# Substitutions in a minibinder against an acylphosphatase

The starting design is a helical minibinder of 93 residues that lays its second and third helices against an acylphosphatase from unclassified Candidatus Omnitrophota. All structures and binding effects described here are computed, and none has been measured.

Target: MRCLHIYFSGRVQGVGFRYTSRYLASKYNLSGWVKNLPDGRVELLIQGEEKVIEDFLRDLNEEFKGYIMDTQIENVSIDKSLNGFYIKF

Starting design: MSKEEKRLRKAIRRIARLLKGRSKEAKQFLKRLRRLVERGELRRAKLLIIAFFFHARERGEKPSPSGKGKEPFDPSVGALSAREFREILEDVR

Here is the predicted structure of the unmutated complex.
């Protein structure tokens, strides 16, 4: 069980990134949220089993290959209050 | 043009009607959908459409026809019936 805090840079807003993240997270039964930042980045929190998170990230990166220019990943503490995956505004 | 491509173009036209006059982000989203199909990236286009409707369905919010005071691209403001949702998904399968 891990929780990752991720920042995506590139052409990641206005391209369906948040919608695809939510769909994939729901498919894999992962918890967290995704948010557009004012600076043009996308912020993602994803929590679940490490292998499942890896599968989620692989699929997300494949779908947005050529759009993501940089990805910053940080391990953070597990948040037991997370329930499901949603888009934050 | 393949049957799959024809179905995706039909789905994109229906999505465009739902998003008409909404925002710059909605226009950019539609531009990406069209570009994916033009480049033959039909799997990516299909997934993007499915994700869009999954998001709209999962919000559980009533559509707001005005779209006033909402995020510039808010799929929950589309008055998509359960039948229309089902028909679009069948077109992209």
């Amino acid at each position: 069980m891990r929780c990752l805090h991720i920042y995506f840079s590139g052409r990641v807003q206005g391209v369906g990134f948040r919608y695809t993240s939510r769909y994939l997270a729901s498919k894999y039964n992962l918890s967290g949220w995704v948010k557009n930042l004012p600076d043009g980045r996308v912020e993602l929190l994803i929590q679940g089993e490490e292998k499942v998170i890896e599968d989620f990230l692989r699929d997300l990166n494949e779908e947005f290959k050529g759009y993501i220019m940089d990805t910053q990943i940080e391990n953070v503490s597990i948040d037991k209050s997370l329930n499901g995956f949603y888009i934050k505004f | 043009m393949s049957k799959e491509e024809k179905r995706l173009r039909k789905a994109i036209r229906r999505i465009a009607r739902l998003l008409k006059g909404r925002s710059k982000e909605a226009k950019q989203f539609l531009k990406r959908l069209r570009r994916l199909v033009e480049r033959g990236e039909l799997r990516r286009a299909k997934l993007l459409i499915i994700a869009f409707f999954f998001h709209a369905r999962e919000r559980g919010e009533k559509p707001s026809p005005s779209g006033k005071g909402k995020e510039p691209f808010d799929p929950s403001v589309g008055a998509l019936s359960a039948r229309e949702f089902r028909e679009i998904l069948e077109d992209v399968r």

Binder helix 2 meets the target loop G14–G16, where binder F29 makes a main-chain hydrogen bond to G14. Helix 3 runs along the target helix bearing Y19, R22 and Y23, with its first residues near target E62 and E63. A long binder loop follows and reaches target F89. Each variant is compared with the parent sequence, the best design up to that point.

## R44Q/L47E

Early in binder helix 3, R44 hydrogen-bonds to the backbone of target E62, and L47 rests against target Y23 and E63. Replacing both gives a large predicted loss, with no reliable placement of the binder. A carboxylate beside target E63 is a plausible cause, but the substitutions are not separated.

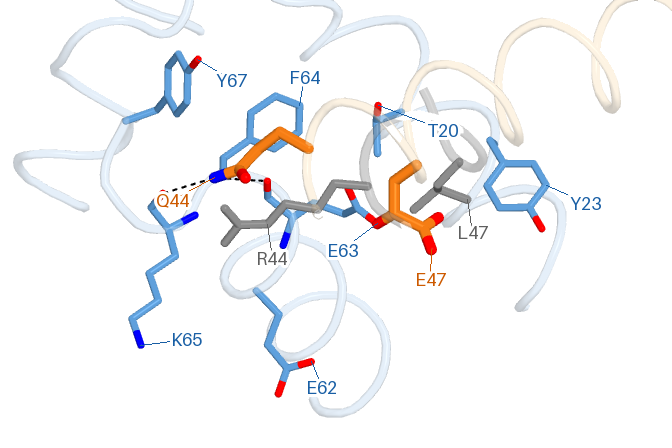
R44Q/L47E near target Y23, E62 and E63, with old side chains gray, new ones orange and target residues blue. The close-ups each come from a single predicted structure, whose polar contacts are dashed; the text follows the consensus of the predictions, so the two can differ.

## A51N

Binder A51, midway along helix 3, sits among target Y19, T20 and Y23. Asparagine brings a large predicted loss, and the complex becomes uncertain. The space probably suits a methyl group much better than a larger, polar amide.

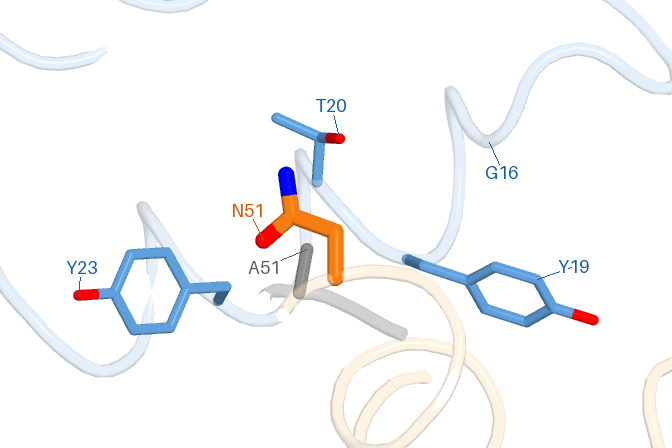
A51N laid onto the earlier design's pose, with target G16, Y19, T20 and Y23.

## F54L

A turn further on, binder F54 lies against target R22, Y23 and S26. Predicted binding is essentially unchanged with leucine, and the parent sequence stays. Leucine keeps only Y23, while binder R44 gains a salt bridge to target E62, so the full ring seems dispensable in this background.

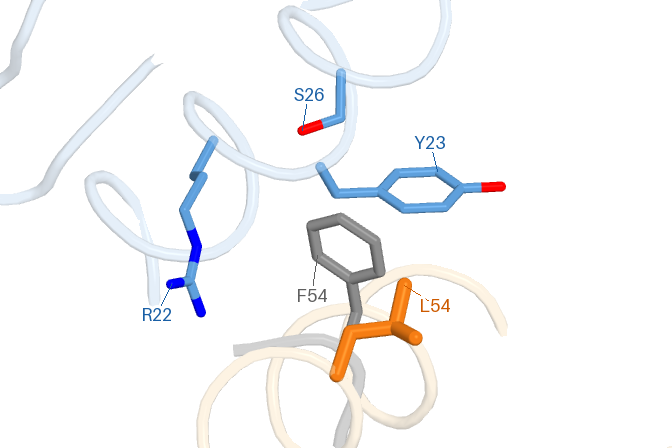
F54L beside target R22, Y23 and S26.

## R43Y

Binder R43, in helix 3, forms a salt bridge with target E63. The result of tyrosine here is a predicted loss. No dependable binding mode emerges, perhaps because a neutral ring cannot replace the charge pair that helps position this end of the helix.

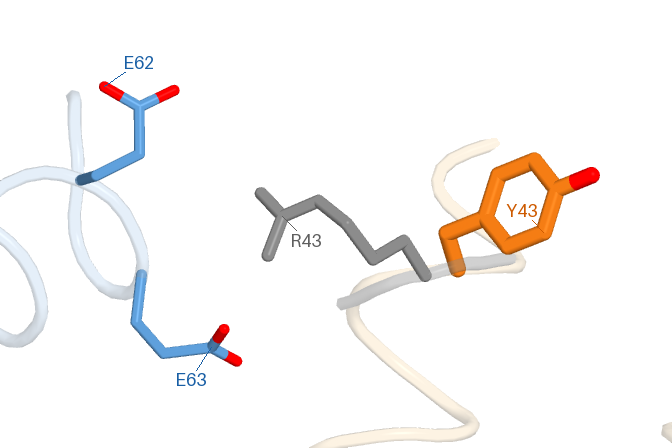
R43Y with target E62 and E63.

## H55Y

In helix 3, binder H55 touches target Y19 and I87. Tyrosine produces a large predicted gain and enters the parent sequence. It keeps the same partners, and its larger ring may fill the space between them better. Elsewhere, binder F29 gains contact with target Y19 as binder F73 loses it, and binder R44 hydrogen-bonds to the backbone of target E63.

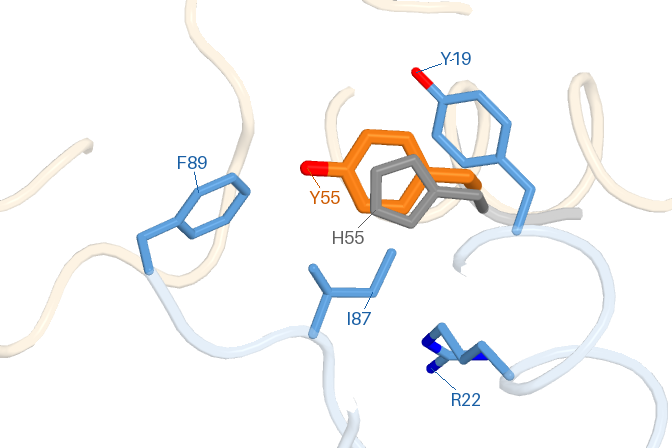
H55Y among target Y19, R22, I87 and F89.

## E25D/F54W

Binder E25, in helix 2, touches target G14, pairs with R18 and hydrogen-bonds to N36, while binder F54 now rests on target Y23. This variant shows a large predicted loss and cannot be placed with confidence. Aspartate may fall short of its polar partners, tryptophan may crowd the target helix, or both.

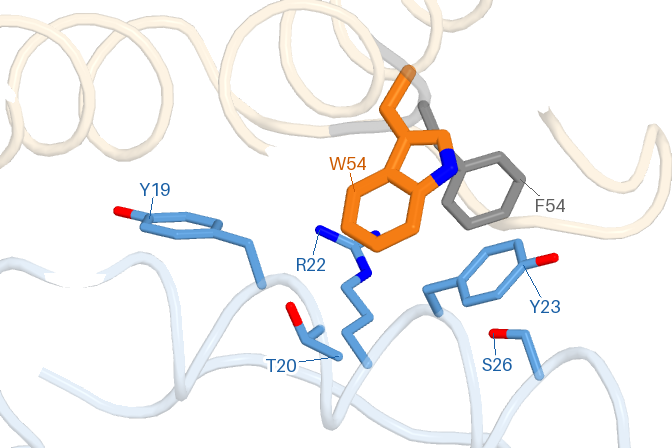
The F54W substitution, with target Y19, R22, Y23 and S26.

## F52N

The ring of binder F52, in helix 3, leans on target Y19. A large predicted loss follows its replacement by asparagine. The model finds no convincing complex, which suggests that nonpolar packing around Y19, and possibly within the binder itself, matters here.

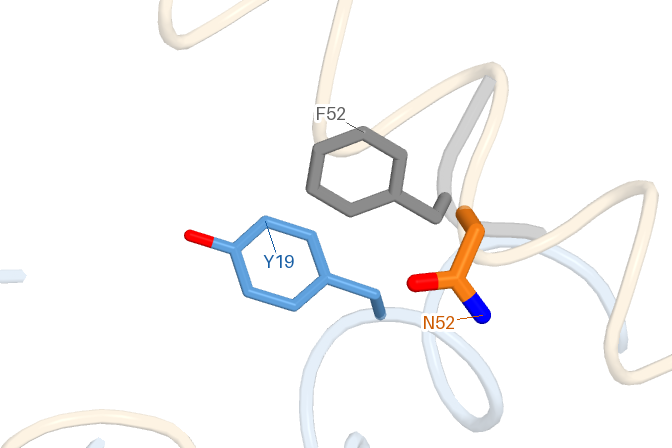
F52N next to target Y19.

## L48Y/F52G

Binder L48 covers target G16, and binder F52, a turn along helix 3, contacts target Y19. Together the substitutions cause a large predicted loss, leaving the binding mode unresolved. Glycine removes the ring and tends to weaken helices, which could be explanation enough, so the effect of tyrosine at 48 remains unknown.

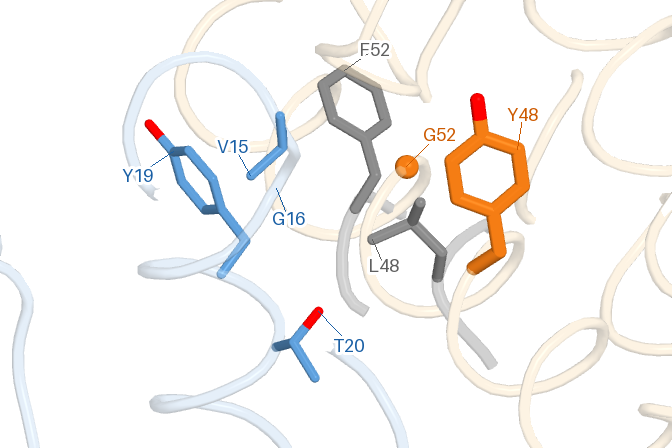
L48Y/F52G with target V15, G16, Y19 and T20.

## F73W

Binder F73 lies in the long loop and has no persistent target contact in the parent sequence. Tryptophan yields a predicted gain and is carried forward. The indole only grazes target R22 and F89, but binder Y55 now reaches target R22, and binder E71 meets target Y86. The benefit may come indirectly, from a better seated loop.

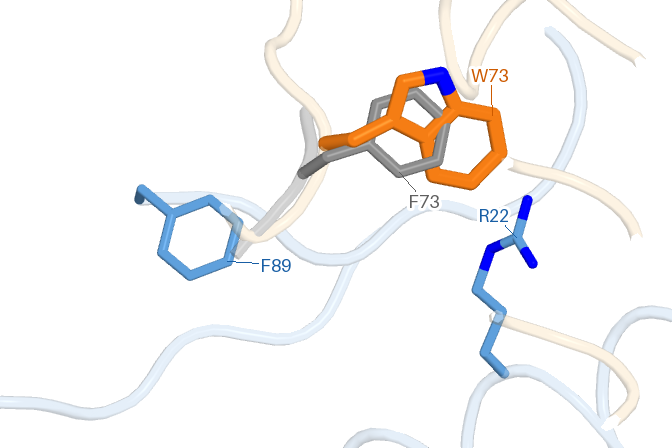
F73W near target R22 and F89.

## I50K

Binder I50, in helix 3, sits against target Y23. With lysine there is a large predicted loss. The new side chain finds no lasting partner and the binder shifts: F54 gains target R22, but F29 leaves target Y19, R32 stops packing against target Y67, and R44 loses its salt bridge to target E62. The Y23 ring probably prefers a nonpolar neighbour.

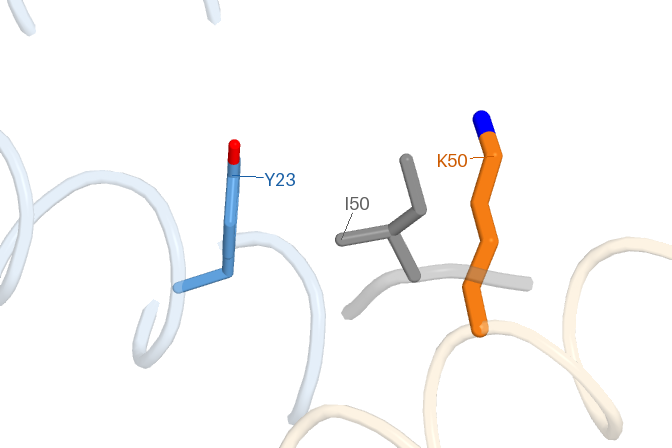
I50K beside target Y23.

## A26N/R32H

Both positions are in binder helix 2. A26 has no regular target contact, whereas R32 lies against target V15, F64 and Y67 and hydrogen-bonds to Y67 and the backbones of V15 and E63. The pair gives a predicted gain, and both join the parent sequence.

H32 keeps V15 and Y67 and hydrogen-bonds to target R11, while N26 still lacks a steady partner. Binder L47 picks up target Y23, although binder E25 and Q28 leave target G14. Removing a positive charge near R11 may help, but neither substitution can be credited alone.

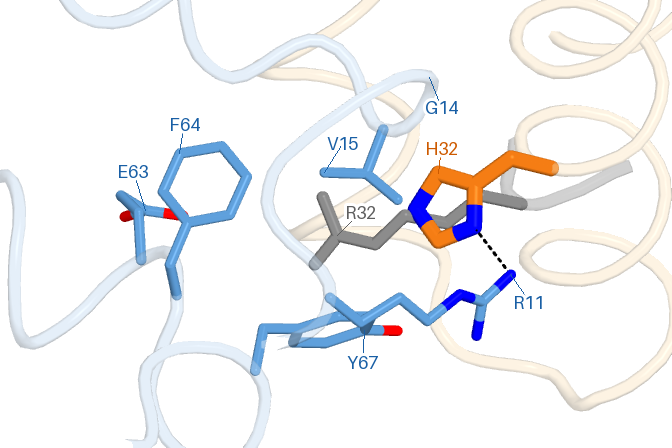
The R32H substitution among target R11, V15, E63, F64 and Y67.

## L48S

Binder L48 now contacts target G16 and F64. Serine leaves predicted binding about level and is not kept. It merely brushes target V15 and T20, so the leucine's packing apparently contributes little on balance.

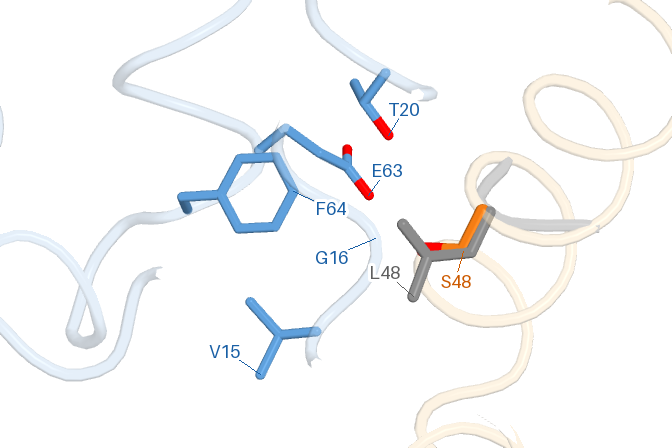
L48S with target V15, G16, T20 and F64.

## F54L/A79G

Binder F54 touches target Y23 and S26, while binder A79, in the loop, has no stable contact. The combination comes out as a predicted loss. L54 holds only Y23, and binder I50, P65 and W73 lose target Y23, Y86 and R22, respectively. Glycine may loosen the loop, given that F54L alone is neutral in the starting design, but leucine could also behave differently in this background.

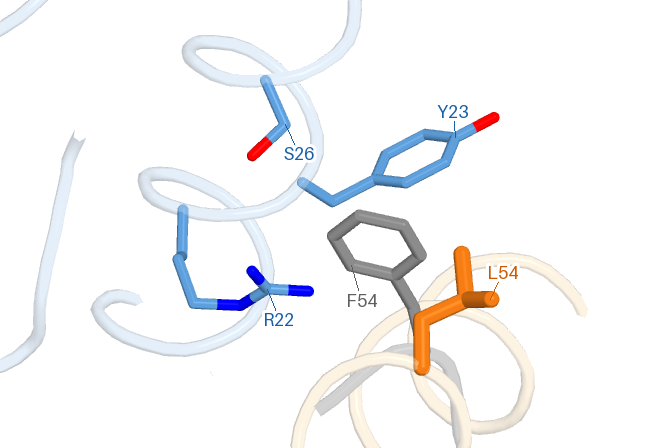
The F54L substitution, with target R22, Y23 and S26.

## K3R/Y55H

Binder K3, in helix 1, does not consistently touch the target, while Y55 contacts target Y19, R22 and I87. Here the outcome is a predicted loss. R3 gains no partner, H55 retains only Y19, and binder P65 and W73 lose target Y86 and R22. A new salt bridge from binder E71 to R22 does not compensate. Its location makes position 55 the likelier cause.

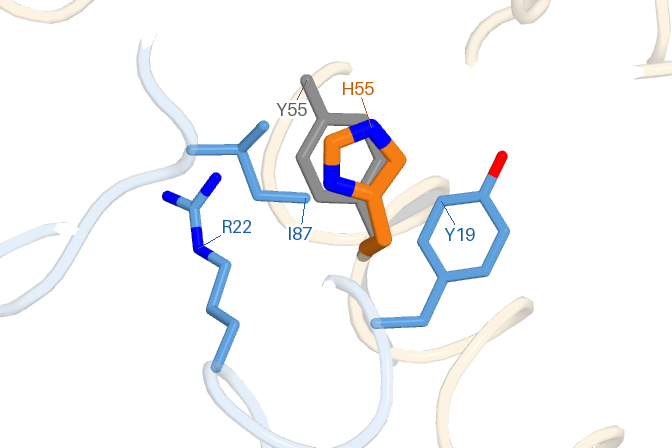
The Y55H substitution, with target Y19, R22 and I87.

## E58I

Late in helix 3, binder E58 makes a salt bridge with target R22. Isoleucine leads to a predicted loss. It makes no sustained target contact, and binder W73 leaves R22 as binder E71 pairs with it instead. Despite new contacts to target Y67 and Y86, the acid at 58 appears hard to replace.

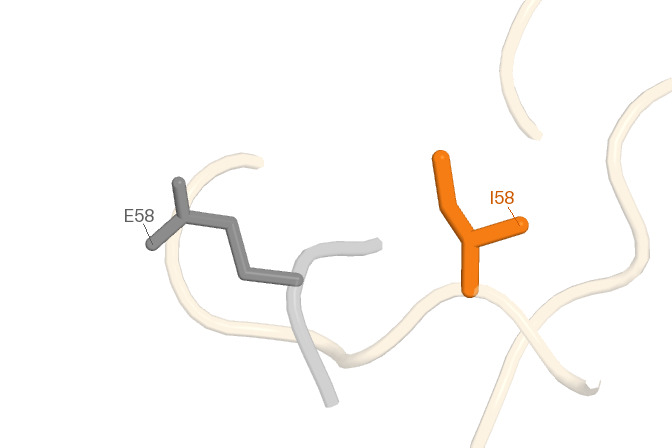
E58I with the old binder laid onto the new pose, and no target residue close enough to draw.

## Y55H

This variant changes only binder Y55, the neighbour of target Y19, R22 and I87. Histidine gives a predicted loss. It touches Y19 and hydrogen-bonds to R22 but misses I87, and binder P65 and W73 again lose their partners. K3R is thus not needed for a loss, and tyrosine probably supports the loop as well as its own contacts.

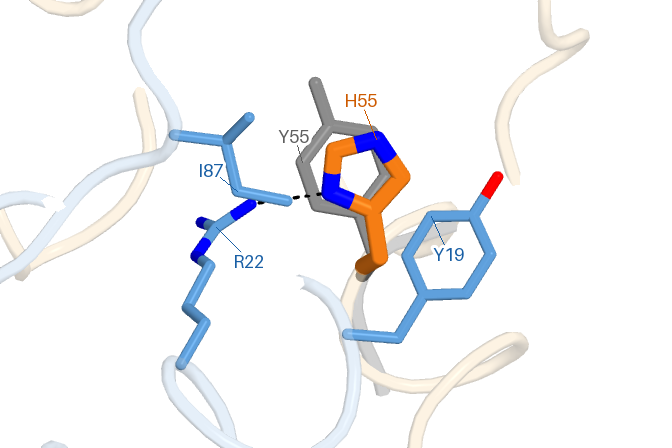
Y55H beside target Y19, R22 and I87.

## E58Q

Binder E58, paired with target R22, becomes an amide of nearly the same shape. The prediction is a loss. Q58 still touches R22 but without the salt bridge, which passes to binder E71, while binder F54, P65 and W73 lose target S26, Y86 and R22. Taken with E58I, this points to charge as the useful property.

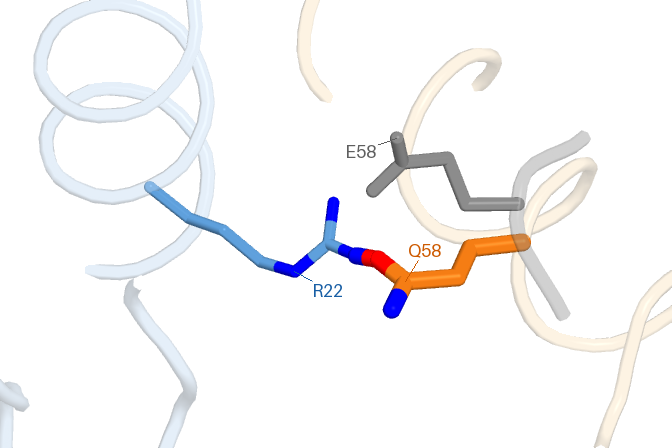
E58Q next to target R22.

## The design with A26N/R32H/H55Y/F73W

The best design carries these four substitutions. It shows a large predicted gain over the start, and its interface is modelled with confidence.

Final design: MSKEEKRLRKAIRRIARLLKGRSKENKQFLKHLRRLVERGELRRAKLLIIAFFFYARERGEKPSPSGKGKEPWDPSVGALSAREFREILEDVR

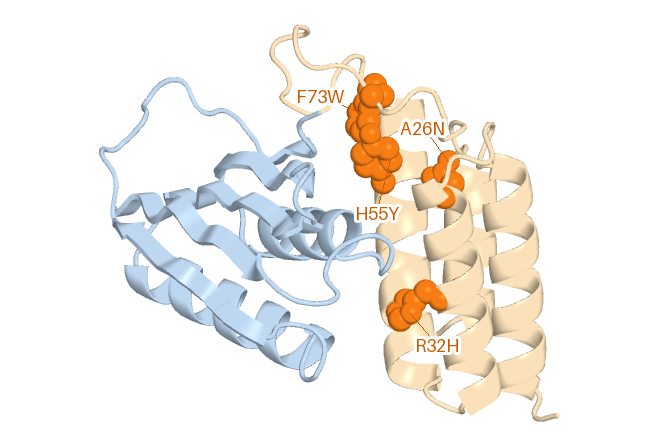
The final complex, with the target pale blue, the binder pale orange and side chains that differ from the start as orange spheres.

## What this target wants from a binder

The predictions favor a nonpolar helix face over target Y19 and Y23, with a small alanine at binder position 51, hydrophobic residues at 50, 52 and probably 47, and tyrosine at 55 spanning target Y19, R22 and I87. Complementary charges flank this patch, binder R43 against target E63 and binder E58 against target R22. Tryptophan is preferred to phenylalanine at loop position 73. In helix 2, binder F29 bonds to the target backbone and E25 pairs with target R18, while H32 is favored in company with N26.

The changes to avoid are polar or charged side chains in the central patch, removal of either flanking charge, and histidine at 55. Binder positions 48 and 54 can each accept a smaller residue with little predicted change, although for 54 this is shown only in the starting design. Larger rings at either site occur only in double substitutions with large predicted losses, so they deserve caution.